# Antibody variants against a bacterial nucleotidyl transferase domain protein

The target is a bacterial polymerase nucleotidyl transferase domain-containing protein.

Target sequence: MTKEYILDFLKNNKQLLKEKYNVTKIGLFGSYARDEANEGSDIDLIIETSKKDFFLKSDLKDFLENTFDSKIDIGYLDSIREFYKRRIEKEILYV

Starting Fv, with heavy (HC) and light (LC) chains each numbered sequentially: VH: EVTLKESGPALVKPTQTLTLTCTFSGFSASLSRVSAGWIRQPPGKALEWLANIKRKDKKYYNPSLKNRLTISKDTSKNQVVLTMTNMDPVDTATYYCARILVRAFSVWGQGTMVTVSS VL: DIQMTQSPSSLSASVGDRVTITCLASEDINNFLAWYQQKPGKAPKLLIYAAKYLQSGVPSRFSGSGSGTDYTLTISSLQPEDFATYYCQQGYNYSYTFGGGTKVEIK

Co-folded model of the target and the binder:
Amino acid sequence: MTKEYILDFLKNNKQLLKEKYNVTKIGLFGSYARDEANEGSDIDLIIETSKKDFFLKSDLKDFLENTFDSKIDIGYLDSIREFYKRRIEKEILYV
Amino acid sequence: EVTLKESGPALVKPTQTLTLTCTFSGFSASLSRVSAGWIRQPPGKALEWLANIKRKDKKYYNPSLKNRLTISKDTSKNQVVLTMTNMDPVDTATYYCARILVRAFSVWGQGTMVTVSS
Amino acid sequence: DIQMTQSPSSLSASVGDRVTITCLASEDINNFLAWYQQKPGKAPKLLIYAAKYLQSGVPSRFSGSGSGTDYTLTISSLQPEDFATYYCQQGYNYSYTFGGGTKVEIK
């Protein structure tokens, strides 16, 4: 599974993500974004939403895990410690 | 690199229960996070899907074989296990385990021959 | 269950030929289609996932296309190592299914 496939899937499903999960912005970071992913790598995502909703975020995670058969870690950029936020901002690939 | 190896090979009599194990090697994450499946192929014939075990222990079975199949994970041994009851000579095949990514079988074991005969 | 009709069941071709194999799903599978290559006595090998994405280590002469119910595997210039049986597989629903296979033989 490639970074290209993950980004294409997210791009092609932006309307679904907005309508079903309140997602207004989504980006890939971590080992896939850095081209360092291996067999155990999680898919690390940053989202912005029109309204934060714990249940919708959980549903989004389940949808993507079922699609990719990989663990999905989803975070809000503003909920990340400032130290890690600077690293993540440098590598995020938004769609 | 992840590799998979099926237990085997097996000679089974009709009506007996087959148990196959698939051992994962070279995997850095817990087997609980792995999606895996079993596929069989009778000699000279097409591939036939048997069962999947996905993340969160979700299990799915070929509807035509559903009441004969059980799939499970033994995370302590890094194994995925398939049990198939009431074996018949028509079940003679090579049995493969495989890892699932993006709803496809990304890595396959070498396969194990199972012969069902009286 | 989603039926996968693969055609042709066999074909003969020469090195350098362009080869096209078709897989027809009984309902829309939303690009959850994989292609496999299998040589005699060996396990299948994943070539294409999600209809068009090439698995790591697979030569670029292999490509996948299609959408909805109609999917195609193309080998742009057949090589001696490509004589094998090819299978499609849908992963759209919880009950995966394979096509019947296409044997590619030397002419």

All the structures and outcomes described here come from computational prediction, and none from experiment.

## Step 1: HC p.Arg55Asp/p.Val102Asp

The double mutation HC p.Arg55Asp/p.Val102Asp is predicted to destabilize the complex relative to the starting design. Beforehand, Arg55 in CDR-H2 lies against target Ser70 and Lys71, while Val102 in CDR-H3 touches target Met1 and Tyr5 and hydrogen-bonds through its backbone to Phe68 and Asp69. The variant cannot be placed reliably. A carboxylate beside target Asp69 may be unwelcome, but the two mutations cannot be judged separately.

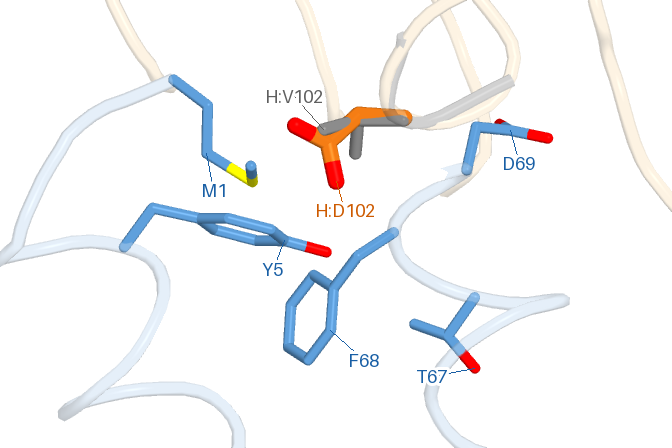
HC p.Val102Asp laid onto the earlier pose, with the old side chain gray, the new one orange, and target Met1, Tyr5, Thr67, Phe68 and Asp69 blue. Dashes in these pictures mark polar contacts in a single prediction; the description keeps to bonds found in a majority of the models.

## Step 2: HC p.Ser35Val

HC p.Ser35Val, in CDR-H1, is predicted to stabilize the complex and becomes the running best. Serine both touches target Asp69 and hydrogen-bonds to it, whereas valine keeps only the packing. Other binder groups already offer Asp69 polar partners, so a snug fit may be worth more here than the hydroxyl.

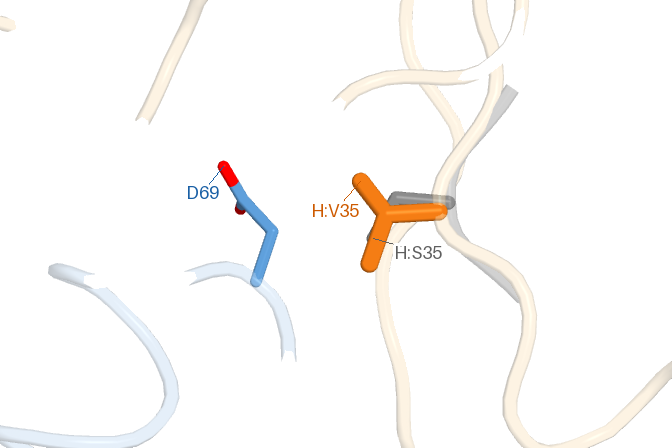
HC p.Ser35Val beside target Asp69.

## Step 3: HC p.Lys56His

With HC p.Lys56His, in CDR-H2, predicted stability is essentially unchanged, and the running best keeps lysine. A salt bridge to target Asp62 gives way to a glancing contact with Glu65, suggesting that the bridge contributes little overall.

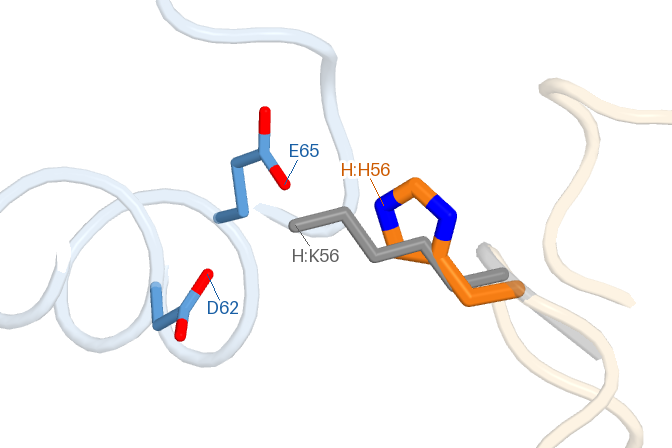
HC p.Lys56His with target Asp62 and Glu65.

## Step 4: LC p.Tyr53Lys

In CDR-L2, LC p.Tyr53Lys is predicted to destabilize the complex severely. The tyrosine rests against target Tyr5 and Asp8 and hydrogen-bonds to the latter, and the lysine variant has no dependable pose. Although lysine could in principle pair with Asp8, a flexible charged chain seems a poor substitute for a flat ring that both covers this helix and positions a hydroxyl.

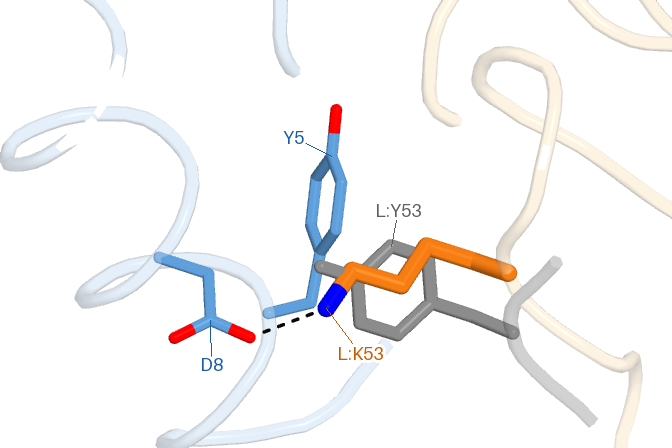
LC p.Tyr53Lys with target Tyr5 and Asp8.

## Step 5: HC p.Lys54Phe

HC p.Lys54Phe is predicted to destabilize the complex by a wide margin. In the running best, this CDR-H2 lysine hydrogen-bonds to target Asn66 and forms a salt bridge with Asp69. Phenylalanine can do neither, and the variant's placement is uncertain. A likely cost is that Asp69 loses its countercharge while still hemmed in by the binder.

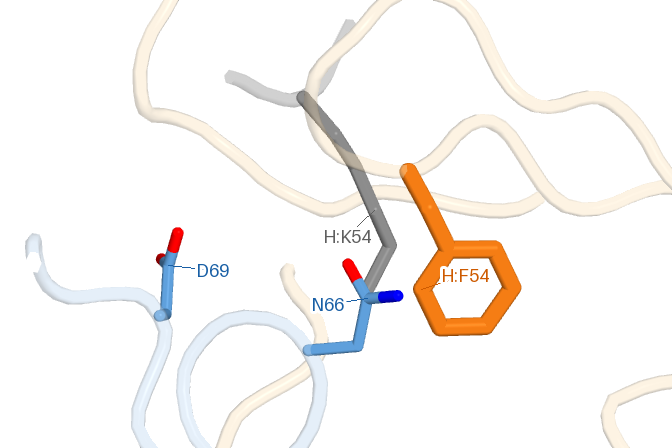
HC p.Lys54Phe with target Asn66 and Asp69.

## Step 6: HC p.Val35Lys/p.Lys56Arg

Together, HC p.Val35Lys/p.Lys56Arg are predicted to destabilize the complex strongly. Val35 had been packed against target Asp69 and Lys56 paired with target Asp62, but no trustworthy arrangement emerges for their replacements. Arginine conserves the charge at 56, so crowding by the long lysine at 35 is the more plausible cause, though this step does not isolate it.

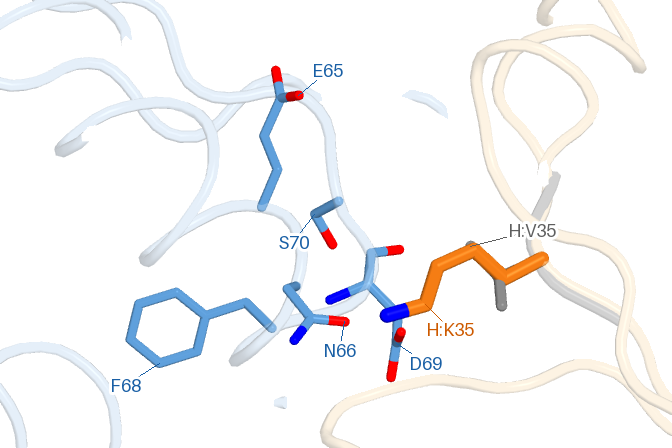
HC p.Val35Lys superimposed on the earlier pose, with target Glu65, Asn66, Phe68, Asp69 and Ser70.

## Step 7: HC p.Lys56Asn

HC p.Lys56Asn is predicted to leave stability about where it was and is not carried forward. Asparagine gives up the bridge to target Asp62 without finding a lasting partner, and HC Lys54 loses its hydrogen bond to target Asn66. As with histidine, the charge at 56 looks dispensable. The result also hints that Lys54 matters more for its salt bridge than for that hydrogen bond.

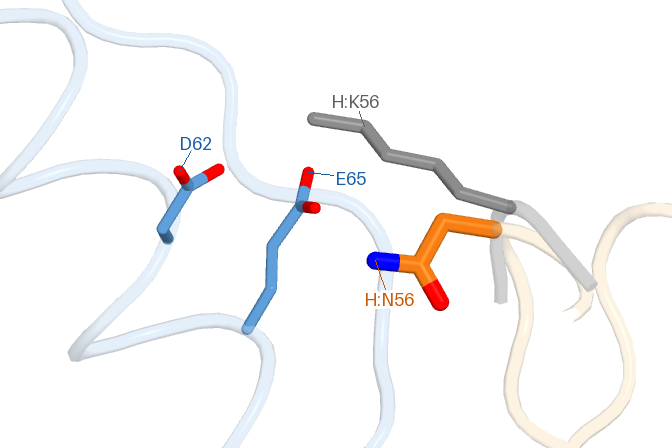
HC p.Lys56Asn with target Asp62 and Glu65.

## Step 8: HC p.Val35Glu

The mutation HC p.Val35Glu is predicted to destabilize the complex, so valine stays. Glutamate still packs against target Asp69 but brings one negative charge close to another, and repulsion is the natural reading. Elsewhere, HC Val2 loses contact with target Glu39.

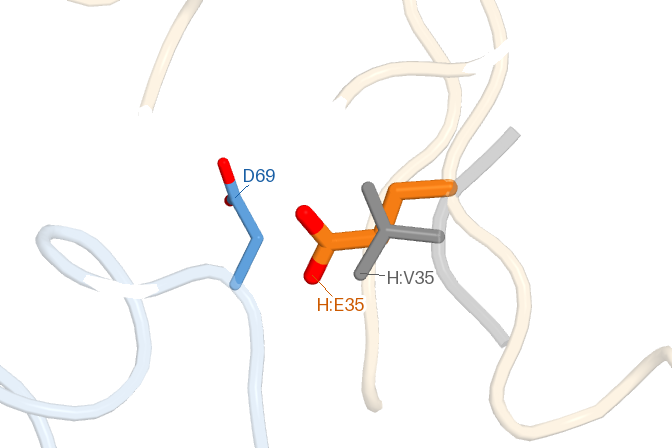
HC p.Val35Glu beside target Asp69.

## Step 9: HC p.Arg55Ala

Shortening a CDR-H2 side chain with HC p.Arg55Ala is predicted to destabilize the complex. In the running best, arginine stretches across target Glu65, Ser70 and Lys71 and forms a salt bridge with Glu65. Alanine makes no consistent contact. LC Tyr94 gains a hydrogen bond to target Asn66, but HC Ile100 comes away from target Asp69. Since bulk and charge disappear together, this step alone cannot say which is missed.

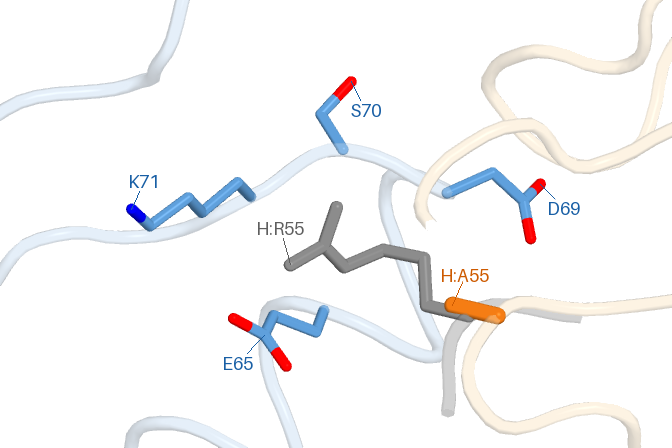
HC p.Arg55Ala with target Glu65, Asp69, Ser70 and Lys71.

## Step 10: HC p.Ile100Trp

For HC p.Ile100Trp, in CDR-H3, the prediction is a large destabilization. Isoleucine is among the side chains packed around target Asp69, and with tryptophan the Fv has no well-defined position on the target. The indole is probably too big for this closely surrounded site.

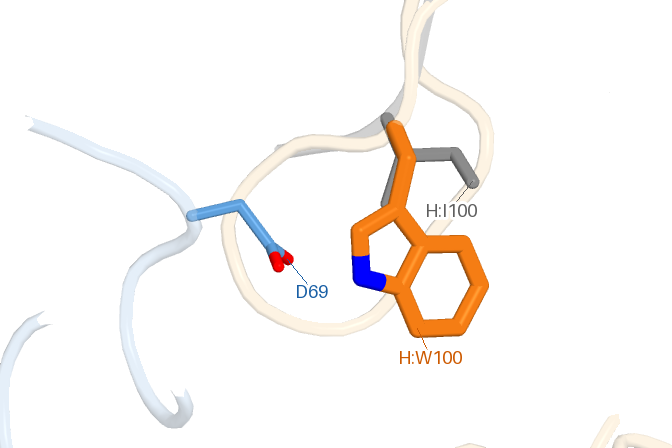
HC p.Ile100Trp laid onto the earlier pose beside target Asp69.

## Step 11: HC p.Val35Arg

HC p.Val35Arg is predicted to destabilize the complex sharply. Where valine sat against target Asp69, arginine yields no reliable model, despite carrying the complementary charge. Every long, charged residue tried at 35 has fared badly, lysine admittedly alongside another mutation, which suggests that the position needs something compact and neutral.

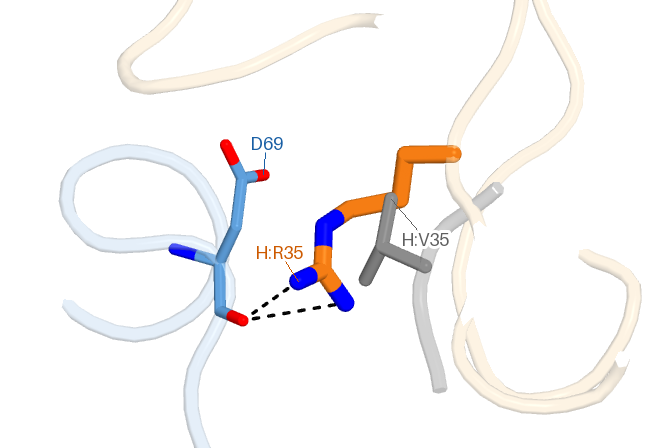
HC p.Val35Arg beside target Asp69.

## Step 12: HC p.Arg33Asn

In CDR-H1, HC p.Arg33Asn is predicted to stabilize the complex and joins Val35 in the running best. The salt bridge to target Asp42 disappears, asparagine only grazes target Lys71, and HC Arg55 now lies near the like charge of target Lys61. These contacts do not explain the gain. Possibly a long side chain costs more to accommodate here than its interactions return.

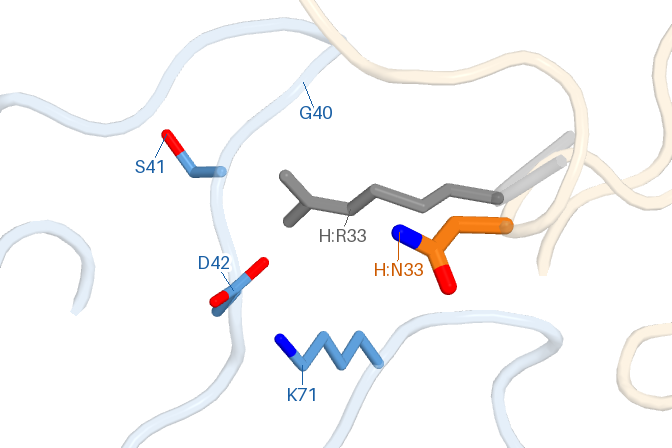
HC p.Arg33Asn with target Gly40, Ser41, Asp42 and Lys71.

## Step 13: HC p.Asn33Met

At the same position, HC p.Asn33Met is predicted to destabilize the complex, and asparagine is retained. Methionine makes fuller contact with target Lys71, and HC Arg55 picks up packing against target Glu65, so added contact is a poor guide here. With both arginine and methionine ranking below asparagine, a short polar residue appears to suit the site.

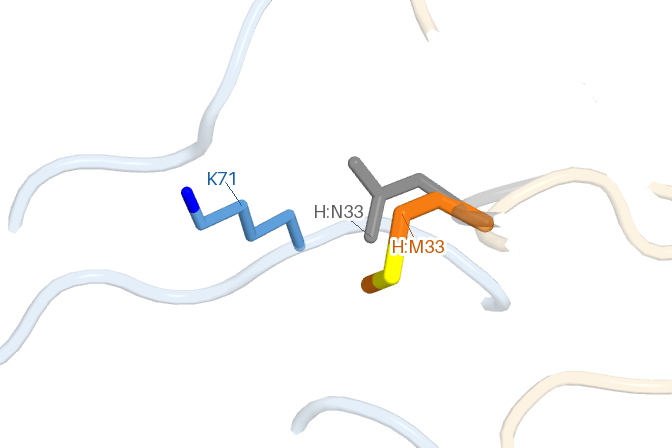
HC p.Asn33Met beside target Lys71.

## Step 14: LC p.Tyr49Met

The framework mutation LC p.Tyr49Met has no appreciable effect on predicted stability, so tyrosine remains. The ring lies against target Tyr5, and the residue hydrogen-bonds to the backbone of target Thr2. Methionine loses that bond but touches both Met1 and Tyr5, while HC Val102 gains contact with target Phe68. The extra nonpolar packing may offset the lost bond.

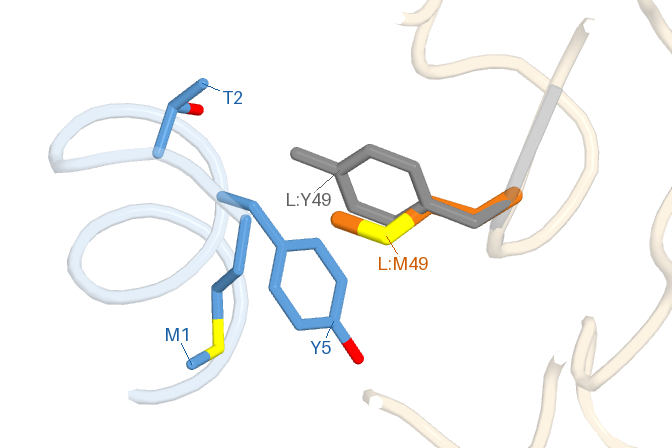
LC p.Tyr49Met with target Met1, Thr2 and Tyr5.

## Step 15: HC p.Val102Phe

HC p.Val102Phe is predicted neither to stabilize nor to destabilize the complex noticeably, and is not kept. Valine touches target Met1 and Tyr5, whereas phenylalanine reaches target Thr2, Tyr5, Ile6, Tyr32, Ile43 and Phe68. The main-chain hydrogen bond with Phe68 survives, but the bond to Asp69 does not.

Elsewhere, HC Phe27 meets target Gly40, HC Arg55 meets target Glu65, and HC Arg103 bonds to the backbone of target Thr67. Why so much new contact brings no benefit is unclear, though fitting the ring may carry a cost.

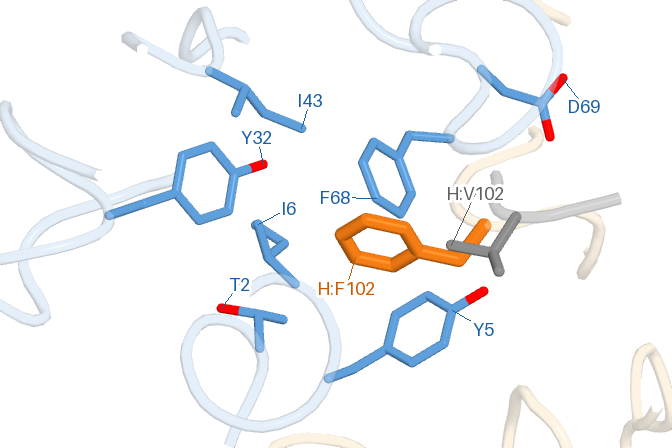
HC p.Val102Phe among target Thr2, Tyr5, Ile6, Tyr32, Ile43, Phe68 and Asp69.

## Step 16: HC p.Ser30Pro/p.Val102Ala

The pair HC p.Ser30Pro/p.Val102Ala is predicted to stabilize the complex, and both enter the running best. Neither serine nor proline at 30 holds a contact with the target. Ala102 lets go of target Met1 but keeps Tyr5 and the backbone bonds to Phe68 and Asp69. New hydrogen bonds link LC Tyr49 to target Thr2 and LC Tyr94 to target Asn66. Proline might stiffen CDR-H1, or alanine might let CDR-H3 seat more easily, but neither can be credited alone.

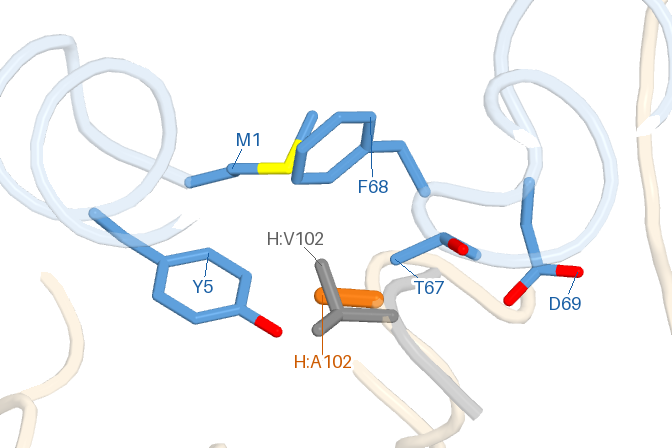
HC p.Val102Ala with target Met1, Tyr5, Thr67, Phe68 and Asp69.

## Step 17: HC p.Arg55Leu

HC p.Arg55Leu is predicted to stabilize the complex and is carried forward. Arginine had formed a salt bridge with target Glu65 and leaned on Lys71, while leucine packs against Glu65 and Ser70. Read alongside the alanine variant, this suggests that position 55 needs bulk more than charge. Leucine supplies it without bringing a positive group near target Lys61 and Lys71.

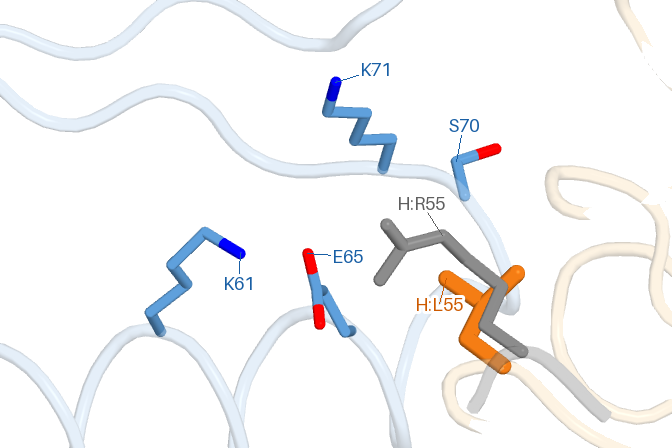
HC p.Arg55Leu with target Lys61, Glu65, Ser70 and Lys71.

## Step 18: HC p.Arg103Lys

Predicted stability is much the same after HC p.Arg103Lys, in CDR-H3, and the running best keeps arginine. Lysine preserves the packing against target Thr67 and the main-chain bond to Asp69, but drops the hydrogen bond to the Asn66 backbone. HC Lys56 also no longer sits near the like charge of target Lys61. The lost bond may be minor, or these changes may cancel.

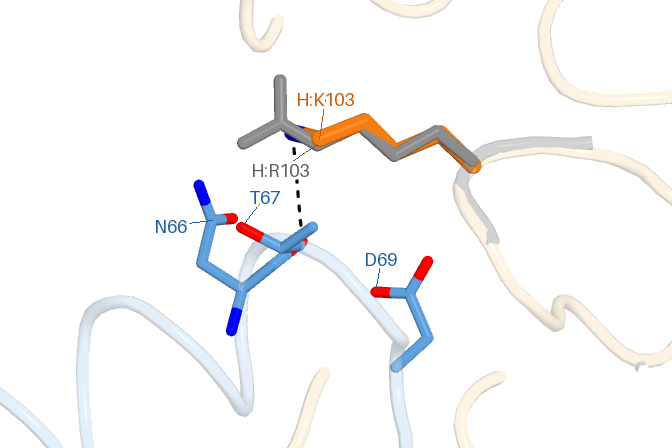
HC p.Arg103Lys with target Asn66, Thr67 and Asp69.

## The overall best design

The top-ranked variant is that of step 17, HC p.Ser30Pro/p.Arg33Asn/p.Ser35Val/p.Arg55Leu/p.Val102Ala, with the LC unchanged. It is predicted to form a far more stable complex than the starting design, and its interface is modelled with confidence.

Its sequence: VH: EVTLKESGPALVKPTQTLTLTCTFSGFSAPLSNVVAGWIRQPPGKALEWLANIKLKDKKYYNPSLKNRLTISKDTSKNQVVLTMTNMDPVDTATYYCARILARAFSVWGQGTMVTVSS VL: DIQMTQSPSSLSASVGDRVTITCLASEDINNFLAWYQQKPGKAPKLLIYAAKYLQSGVPSRFSGSGSGTDYTLTISSLQPEDFATYYCQQGYNYSYTFGGGTKVEIK

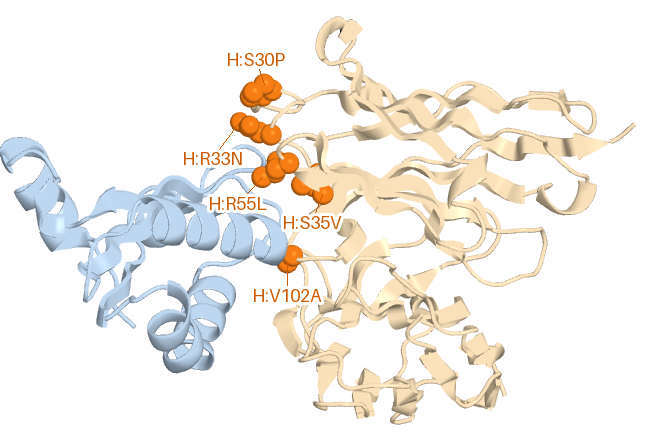
The whole final complex, with the target pale blue, the binder pale orange and the side chains that differ from the start as orange spheres.

## What this target wants from a binder

The predictions favor an interface organized around target Asp69. HC Lys54 supplies the countercharge, HC Val35 and Ile100 provide aliphatic packing, and the CDR-H3 backbone at 102 and 103 hydrogen-bonds to target Phe68 and Asp69. Those two side chains have some freedom: alanine, valine and phenylalanine are all accommodated at 102, and arginine or lysine at 103.

A second patch covers the target's N-terminal helix around Tyr5 and Asp8. Here the models favor tyrosine at LC 53 and accept tyrosine or methionine at LC 49. The salt bridge from HC Arg99 to target Glu39 and the packing of LC Phe32 against target Thr67 appear in both the starting and final designs, but no mutation tests them.

Around these patches, shape seems to count for more than charge pairing. The predictions prefer a short polar residue at HC 33 and a medium-sized hydrophobic one at HC 55, and are indifferent among lysine, histidine and asparagine at HC 56. They argue against long charged residues at HC 35, a bulky ring at HC 100, trimming HC 55 to alanine, and giving up either HC Lys54 or LC Tyr53.